Mutations in a nanobody designed against ribosomal RNA small subunit methyltransferase G

Target, bacterial ribosomal RNA small subunit methyltransferase G: MFHVEHSGGTAMVRPAGAGGPSPDLLREVLAEAGIEVFADVAERLAVHANEMLRWNRSIRLTAIADPVAVATKHVADSLLLLRFAPFPGRLLDFGSGAGYPGIPLALYLPGTRVTLLEASVKKCAFLSRVRGMLELSNVEVVQGRLDQRGNPALKTYDHIVTRATASPAEVIPLLSPYLSDGGRFLFMMGPGAREAVPESFPGAMVRRERFRLPRGMGEREILEVEYPGL

Starting nanobody: QVQLQESGGGLVQAGGSLRLSCAASGTIVSKYEIGWYRQAPGKEREFVATIFSSGSTNYADSVKGRFTISRDNAKNTVYLQMNSLKPEDTAVYYCAVLQYGYPIRHYWGQGTQVTVSS

The predicted pose of the binder on its target:
């Protein structure tokens, strides 16, 4: 039976019928990726994923609705960034969309401050909803597009992560003014990423790691470009 | 085996101070991210403070300016200095280390009780 609670004004909406991943599925999938989570973290990851699927009925947050695909291609994909831990200071999730990777990282790493940058008003409303539901005091949602004029709501960030389709060559010049000294970019690249991505970037140290998603759901690559400063 | 042992909890009047200690074995406190968490009765465990291998720190908004996390590498021990204590700080306090190996996971201590009377 599907239950969506709508009465009571302040009543919690529990998306049991949204068809998303259960906490148990998330723990199993993440364990296969070598990542252990507390039961409460798994529950909160499930709340985020199921709320995404609930809102997806009205706004386009994702093309992916299958529970195993959500658990692998959104949640596990996001938490593979932990292979690049630690994340001290501030992290910017550029083009956050439905909050992947930013929200899973904030849930797993409550000691990291996460900013979710998203241009769409409707997607920002979703992100703010999830922030409130999960009481994510380490998360800030910033609505806006980033262009040559900049965005005055942004600070400087020690880690800039993105799953957006823009290439490193486009993102780095655009976001470098917001990178702290010694900061880094982390580019989450899908199975179509070509080996032609440059091995070096002037003034930067480069690290690449390849991963297979759990349940045979594809391959991913994370490209780290770190600027050590002076 | 990673083992974390908290100590230093107790009963204290509001406005008072306590220092918690987390003695570690099977891990190196200067190598990993180590933090303090707390759980009040009937509530979820919440983040309090963390110290990174670099020495940089972060705090929950509710404790900023009152609590200080530090470490002593020679003793393999992490501390939480708690000043200006309030009744809402009453909880079991846990330390945890995040190890980046395979698997990536937190290891937890058994906790120490802090009770702040008004």
């Amino acid at each position: 039976m599907f239950h969506v609670e709508h009465s009571g004004g302040t009543a919690m909406v529990r998306p049991a019928g949204a068809g998303g991943p259960s906490p148990d599925l998330l723990r199993e999938v993440l364990a296969e990726a070598g990542i252990e989570v507390f039961a409460d973290v798994a529950e909160r990851l499930a709340v985020h994923a199921n709320e995404m699927l609930r809102w997806n009925r009205s706004i386009r947050l994702t093309a992916i609705a299958d529970p195993v695909a959500v658990a692998t291609k959104h949640v596990a994909d996001s938490l593979l960034l932990l292979r690049f831990a630690p994340f001290p200071g501030r992290l910017l999730d550029f083009g956050s969309g439905a909050g992947y990777p930013g929200i899973p990282l904030a849930l797993y790493l409550p000691g990291t401050r996460v900013t979710l940058l998203e241009a769409s008003v409707k997607k920002c409303a979703f992100l703010s909803r999830v922030r409130g539901m999960l009481e994510l005091s380490n998360v800030e949602v910033v609505q806006g597009r980033l262009d040559q004029r900049g965005n005055p709501a942004l600070k400087t960030y020690d880690h800039i992560v993105t799953r957006a389709t823009a290439s490193p060559a486009e993102v780095i010049p655009l976001l470098s003014p917001y990178l702290s000294d010694g900061g880094r970019f982390l580019f989450m690249m899908g199975p179509g990423a070509r080996e032609a991505v440059p091995e070096s970037f002037p003034g930067a140290m480069v690290r690449r790691e390849r991963f297979r998603l759990p349940r045979g759901m594809g391959e991913r690559e994370i490209l780290e470009v770190e600027y050590p400063g002076l | 085996q990673v083992q974390l042992q908290e100590s230093g909890g107790g009963l204290v009047q509001a406005g008072g101070s306590l220092r918690l200690s987390c003695a570690a074995s099977g891990t190196i406190v200067s190598k990993y991210e180590i933090g303090w968490y707390r759980q009040a009765p009937g509530k979820e465990r919440e983040f309090v403070a963390t110290i990174f291998s670099s020495g940089s720190t972060n705090y929950a908004d509710s404790v900023k300016g009152r609590f200080t996390i530090s470490r002593d590498n020679a003793k393999n021990t992490v501390y939480l200095q708690m000043n200006s204590l309030k009744p809402e700080d009453t909880a079991v306090y846990y330390c945890a280390v995040l190890q980046y190996g395979y698997p990536i996971r937190h290891y937890w201590g058994q906790g120490t009780q802090v009770t702040v009377s008004s």

Numbering is sequential along each chain, with no antibody scheme. All structures and binding outcomes here are computed, and none is measured.

The nanobody's CDR3 lies along the target's G34–E36 loop and against helical residues L82, R83 and Y108. CDR2 and the framework cover the target's F87, P88, P110, G111 and R113. Each round mutates the parent sequence, the best design so far.

Round 1. K31R+Y102S+P103L changes a CDR1 lysine with no stable contact and two CDR3 residues that rest on target G34, with P103 also reaching E36. The variant is predicted to gain affinity and becomes the parent sequence. S102 forms a backbone hydrogen bond to target R83, L103 retains G34, and R31 stays free, while binder I104 loses a hydrogen bond to target Y108. Removing proline may let the loop settle differently, but no mutation is isolated.

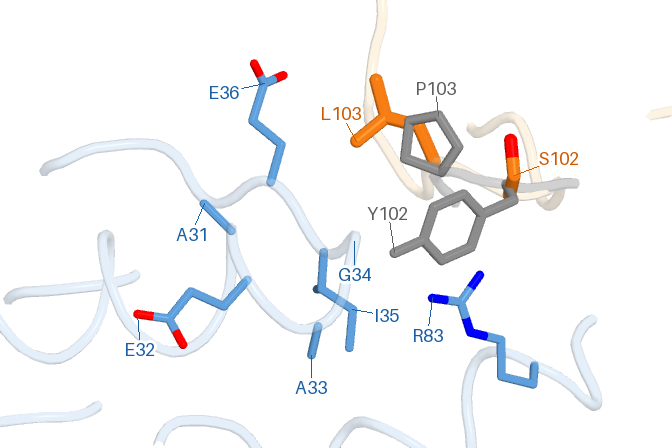
Y102S and P103L near target G34, E36 and R83, with old side chains gray, new ones orange and target residues blue. Here and below, any dashes link polar atoms that lie close in one sampled model; a bond that most other predictions lack is treated as absent in the text.

Round 2. H106I replaces a CDR3 histidine that sits against target Y108. Against the parent sequence, it likely loses on binding by a wide margin and is dropped. Isoleucine still contacts Y108, so the contacts leave the loss unexplained.

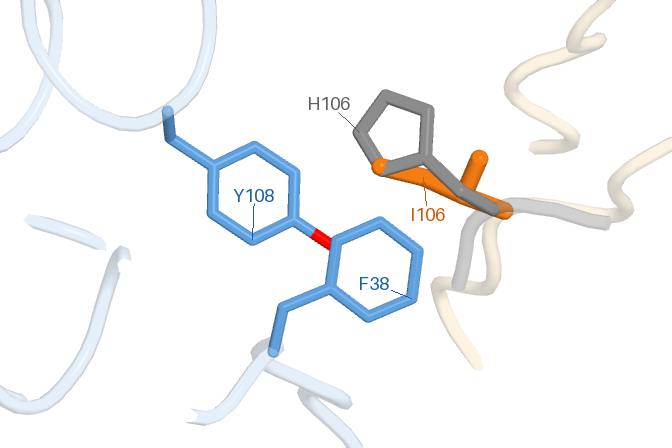
H106I with target F38 and Y108.

Round 3. F52L+G101I+L103V alters a CDR2 ring lying on target F87 and P88, a glycine whose backbone bonds to target R83, and the leucine on target G34. Predicted binding strength is far lower than for the parent sequence, which is retained. L52 reaches only P88, I101 and V103 merely graze their partners, and binder N58 loses its hydrogen bond to target R113. Any of these losses could contribute.

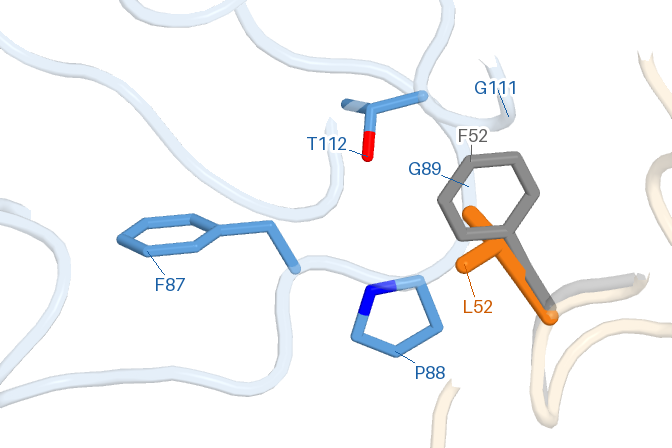
F52L near target F87, P88 and G111, with the old binder laid onto the new pose.

Round 4. S53H+S102N+I104M changes a serine that brushes target P86, the serine bonded to target R83, and an isoleucine nestled among target I35, L82, R83 and Y108. The set is predicted to reduce affinity sharply and is discarded. H53 finds no stable partner and N102 loses the hydrogen bond. M104 keeps its backbone bonds to target G34 and E36 but no longer packs against R83 or Y108. Flexible methionine may fill this pocket less well than branched isoleucine, although the other mutations share suspicion.

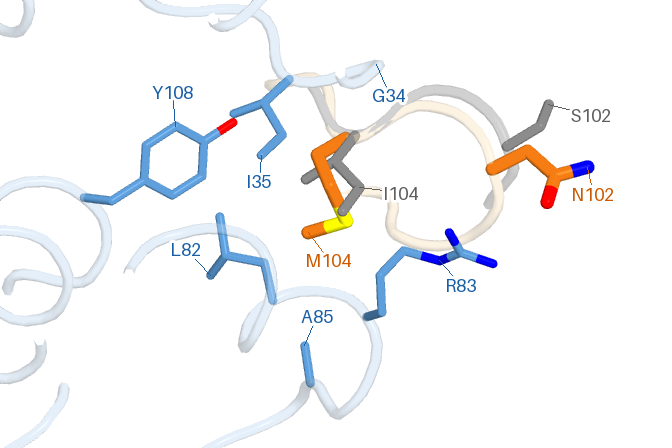
I104M and S102N near target I35, L82, R83 and Y108.

Round 5. N58W replaces a CDR2 asparagine that hydrogen-bonds to target R113 and the backbone of G111. Modelled association deteriorates markedly, and the parent sequence stands. Tryptophan trades both bonds for contact with target G89 and R113, while binder I104 regains its bond to target Y108. The large ring probably hinders a close approach to this surface.

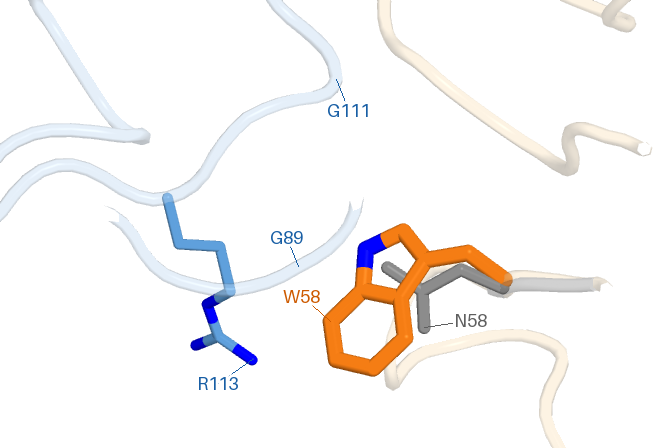
N58W near target G89, G111 and R113, with the old binder laid onto the new pose.

Round 6. F52L+S56T+L103A changes the ring on target F87 and P88, a serine at the edge of P88, and the leucine on target G34. In the prediction, the mutant looks like a large step backward and is set aside. No reliable bound arrangement emerges, so new contacts cannot be assigned. As in round 3, positions 52 and 103 both shrink, suggesting that at least one needs its size.

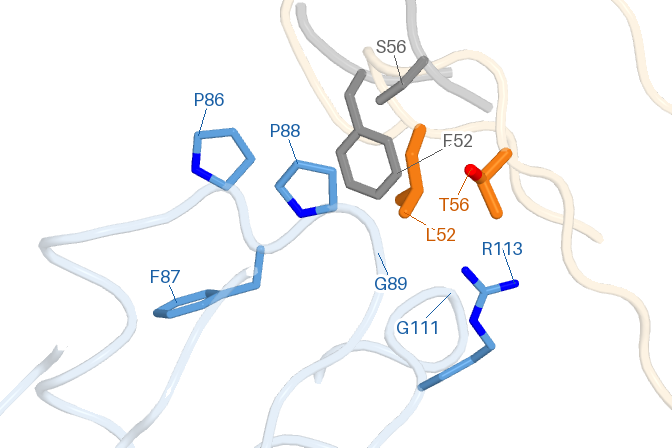
F52L and S56T near target P86, F87 and P88.

Round 7. N58G removes the side chain that bonds to target G111 and R113. The variant is expected to gain affinity and becomes the parent sequence. G58 only skims G111, and framework R45 now meets target F38. The asparagine's hydrogen bonds are evidently dispensable. Taken with N58W, this suggests that clearance matters more here, perhaps allowing the nanobody to seat better.

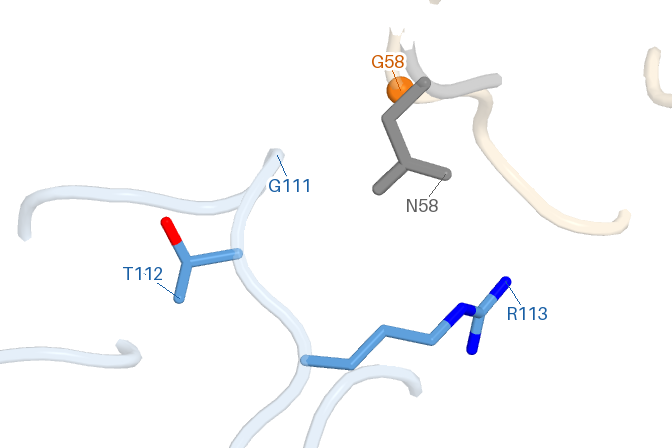
N58G with target G111, T112 and R113.

Round 8. L98F+R105P+H106I changes two CDR3 residues that contact target Y108 and the arginine that forms a salt bridge with target E36. Against the parent sequence, it likely loses heavily on binding and is not kept. The complex is too uncertain to interpret. Proline removes the charge and restricts the backbone beside I104, a plausible cause, but H106I already fares poorly alone.

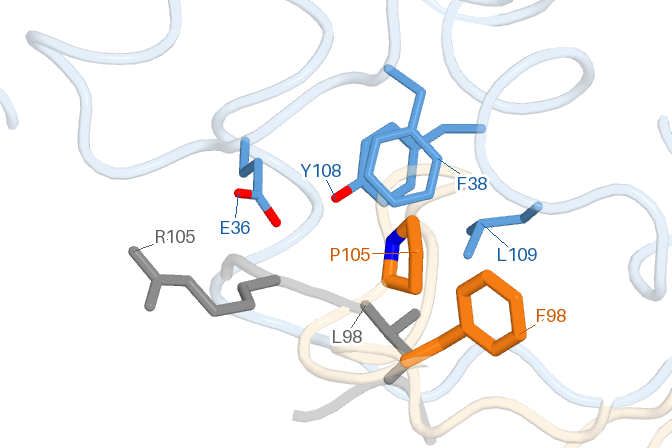
R105P and L98F near target E36, F38 and Y108, with the variant laid onto the earlier design's pose.

Round 9. R105K changes only the arginine paired with target E36. Computed binding strength is about level with the parent sequence, which stays in place. Lysine reproduces both the packing and the salt bridge, so either long, positive side chain appears to serve.

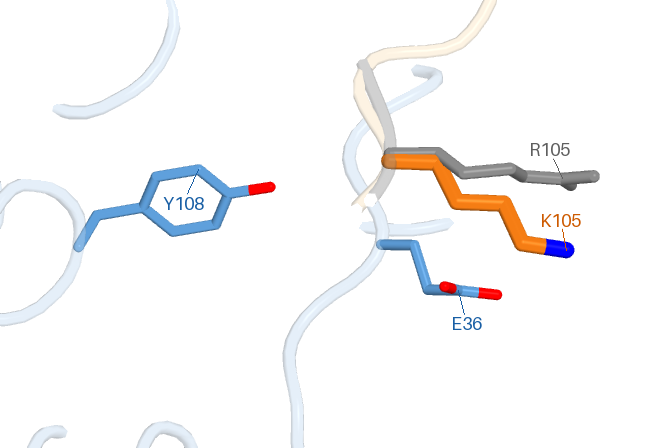
R105K with target E36 and Y108.

Round 10. F52W+Y100F+H106D alters the ring now spanning target P86, F87 and P88, the tyrosine on target A85 and P86, and the histidine on target Y108. The combination is predicted to reduce affinity greatly and is dropped. It yields no dependable model of the complex. An aspartate near target E36 or an oversized ring at 52 could be responsible, but these effects are not separated.

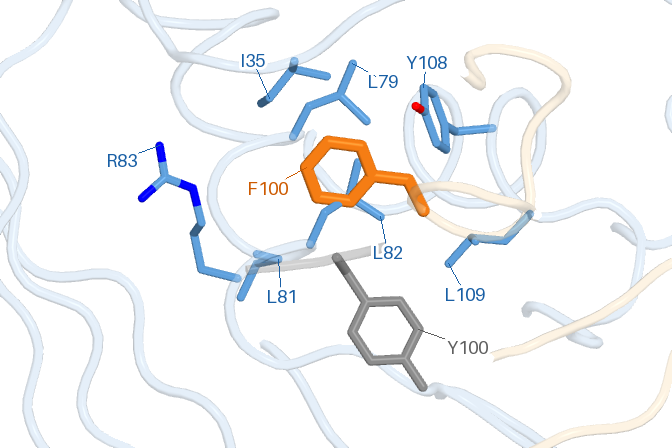
Y100F near target L82, R83 and L109, with the variant laid onto the earlier design's pose.

Round 11. Y100W enlarges the CDR3 ring on target A85 and P86. Predicted association holds roughly steady, and the parent sequence is unchanged. Tryptophan contacts the same residues, so its extra surface apparently finds nothing more to cover.

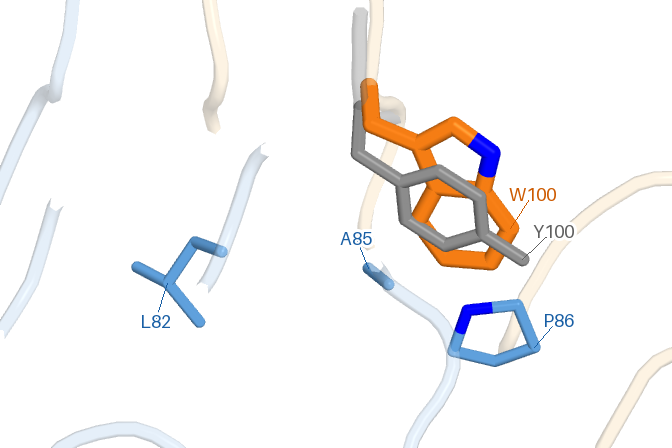
Y100W with target L82, A85 and P86.

Round 12. F52Y+S102Y+L103P changes the ring on target P86–P88 and restores the starting residues where serine bonds to target R83 and leucine meets target G34. By computation, the mutant looks about even with the parent sequence and is not adopted. Y52 retains the phenylalanine's contacts, Y102 exchanges the hydrogen bond for packing against target A33, G34 and R83, and P103 stays on G34. Position 52 seems to accept either ring, and S102 and L103 appear replaceable in this combination.

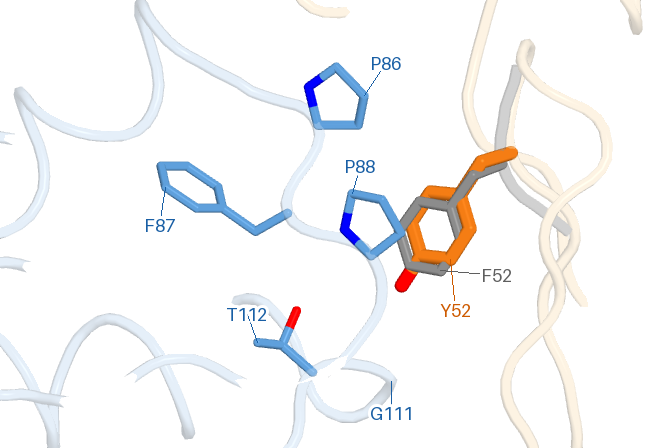
F52Y near target P86, F87 and P88.

Round 13. V29S+Y100F+H106I changes a CDR1 valine with no lasting contact, the tyrosine on target A85 and P86, and the histidine on target Y108. The variant is predicted to gain affinity and becomes the parent sequence. S29 remains free, while F100 adds target L82 and L109 to its contacts. I106 now lies against target F38 and bonds to E36 through its backbone. Binder R31 also engages, touching target P86 and hydrogen-bonding to the backbone of R83 and A85. Without a hydroxyl, the ring at 100 may sit more easily among the leucines. Both Y100F and H106I occur in earlier losing variants, however, so their value probably depends on context, and neither can take sole credit.

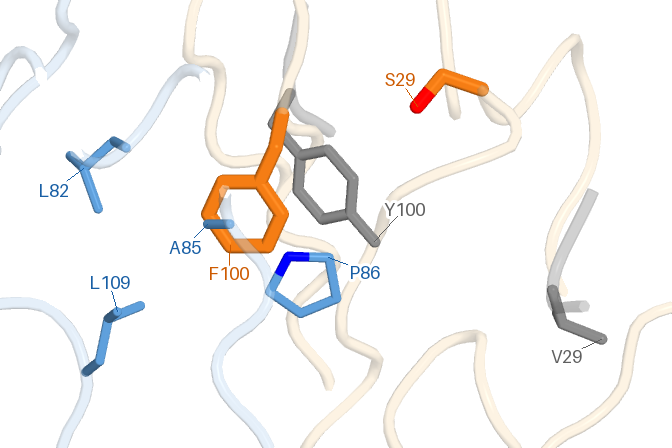
Y100F and V29S, with target L82, A85, P86 and L109.

Round 14. E33M+G58Q+S102Y replaces a CDR1 glutamate that lightly touches target P86 and L109, the glycine beside target G111, and the serine bonded to target R83. Against the parent sequence, it likely loses substantially on binding and is discarded. M33 rests on P86 and Q58 on G111, but Y102 only grazes R83. Binder R45 loses a salt bridge with target D40, and binder I104 loses its packing against R83. Renewed bulk at 58 fits the earlier pattern, though it is not tested alone here.

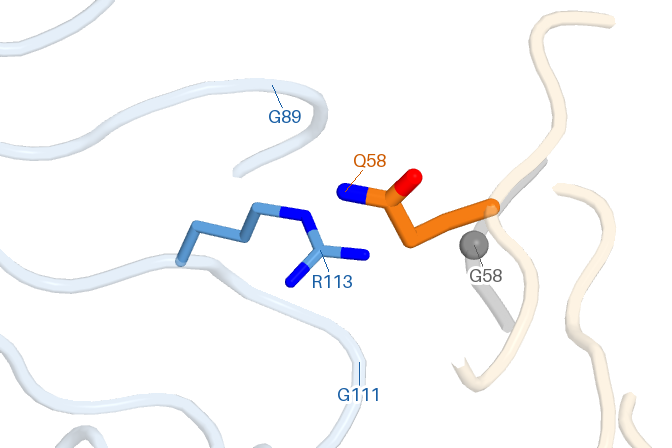
G58Q near target G89, G111 and R113.

The best design comes from round 13 and carries V29S+K31R+N58G+Y100F+Y102S+P103L+H106I. It is predicted to bind far better than the starting nanobody, with a confidently modelled interface.

Final nanobody: QVQLQESGGGLVQAGGSLRLSCAASGTISSRYEIGWYRQAPGKEREFVATIFSSGSTGYADSVKGRFTISRDNAKNTVYLQMNSLKPEDTAVYYCAVLQFGSLIRIYWGQGTQVTVSS

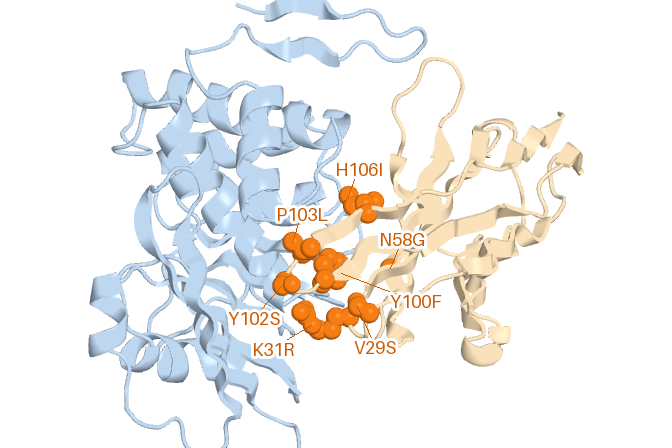
The whole final complex, with the target pale blue, the binder pale orange and side chains that differ from the start as orange spheres.

The predictions favor a CDR3 that pairs its backbone with the target's G34–E36 loop and places hydrophobic side chains nearby. Binder I104 fills the pocket of target I35, L82, R83 and Y108, F100 covers target L82, A85, P86 and L109, and I106 joins W108 on target F38. Binder position 52 suits phenylalanine or tyrosine over target P86–P88, and position 58 does best as glycine, beside the target P110 and G111 patch that binder F47 covers.

Polar support comes from binder R31 on the target backbone, S102 on target R83, and R45 on target D40. Position 105 accepts arginine or lysine when paired with target E36, although in the final model R105 bonds to the backbone of target G34 instead. The predictions argue against bulk at 58 and against H106I on its own in the round 1 sequence. With less certainty, because they are tested only in combinations, they also disfavor leucine or tryptophan at 52, valine or alanine at 103, methionine at 104, proline at 105 and aspartate at 106.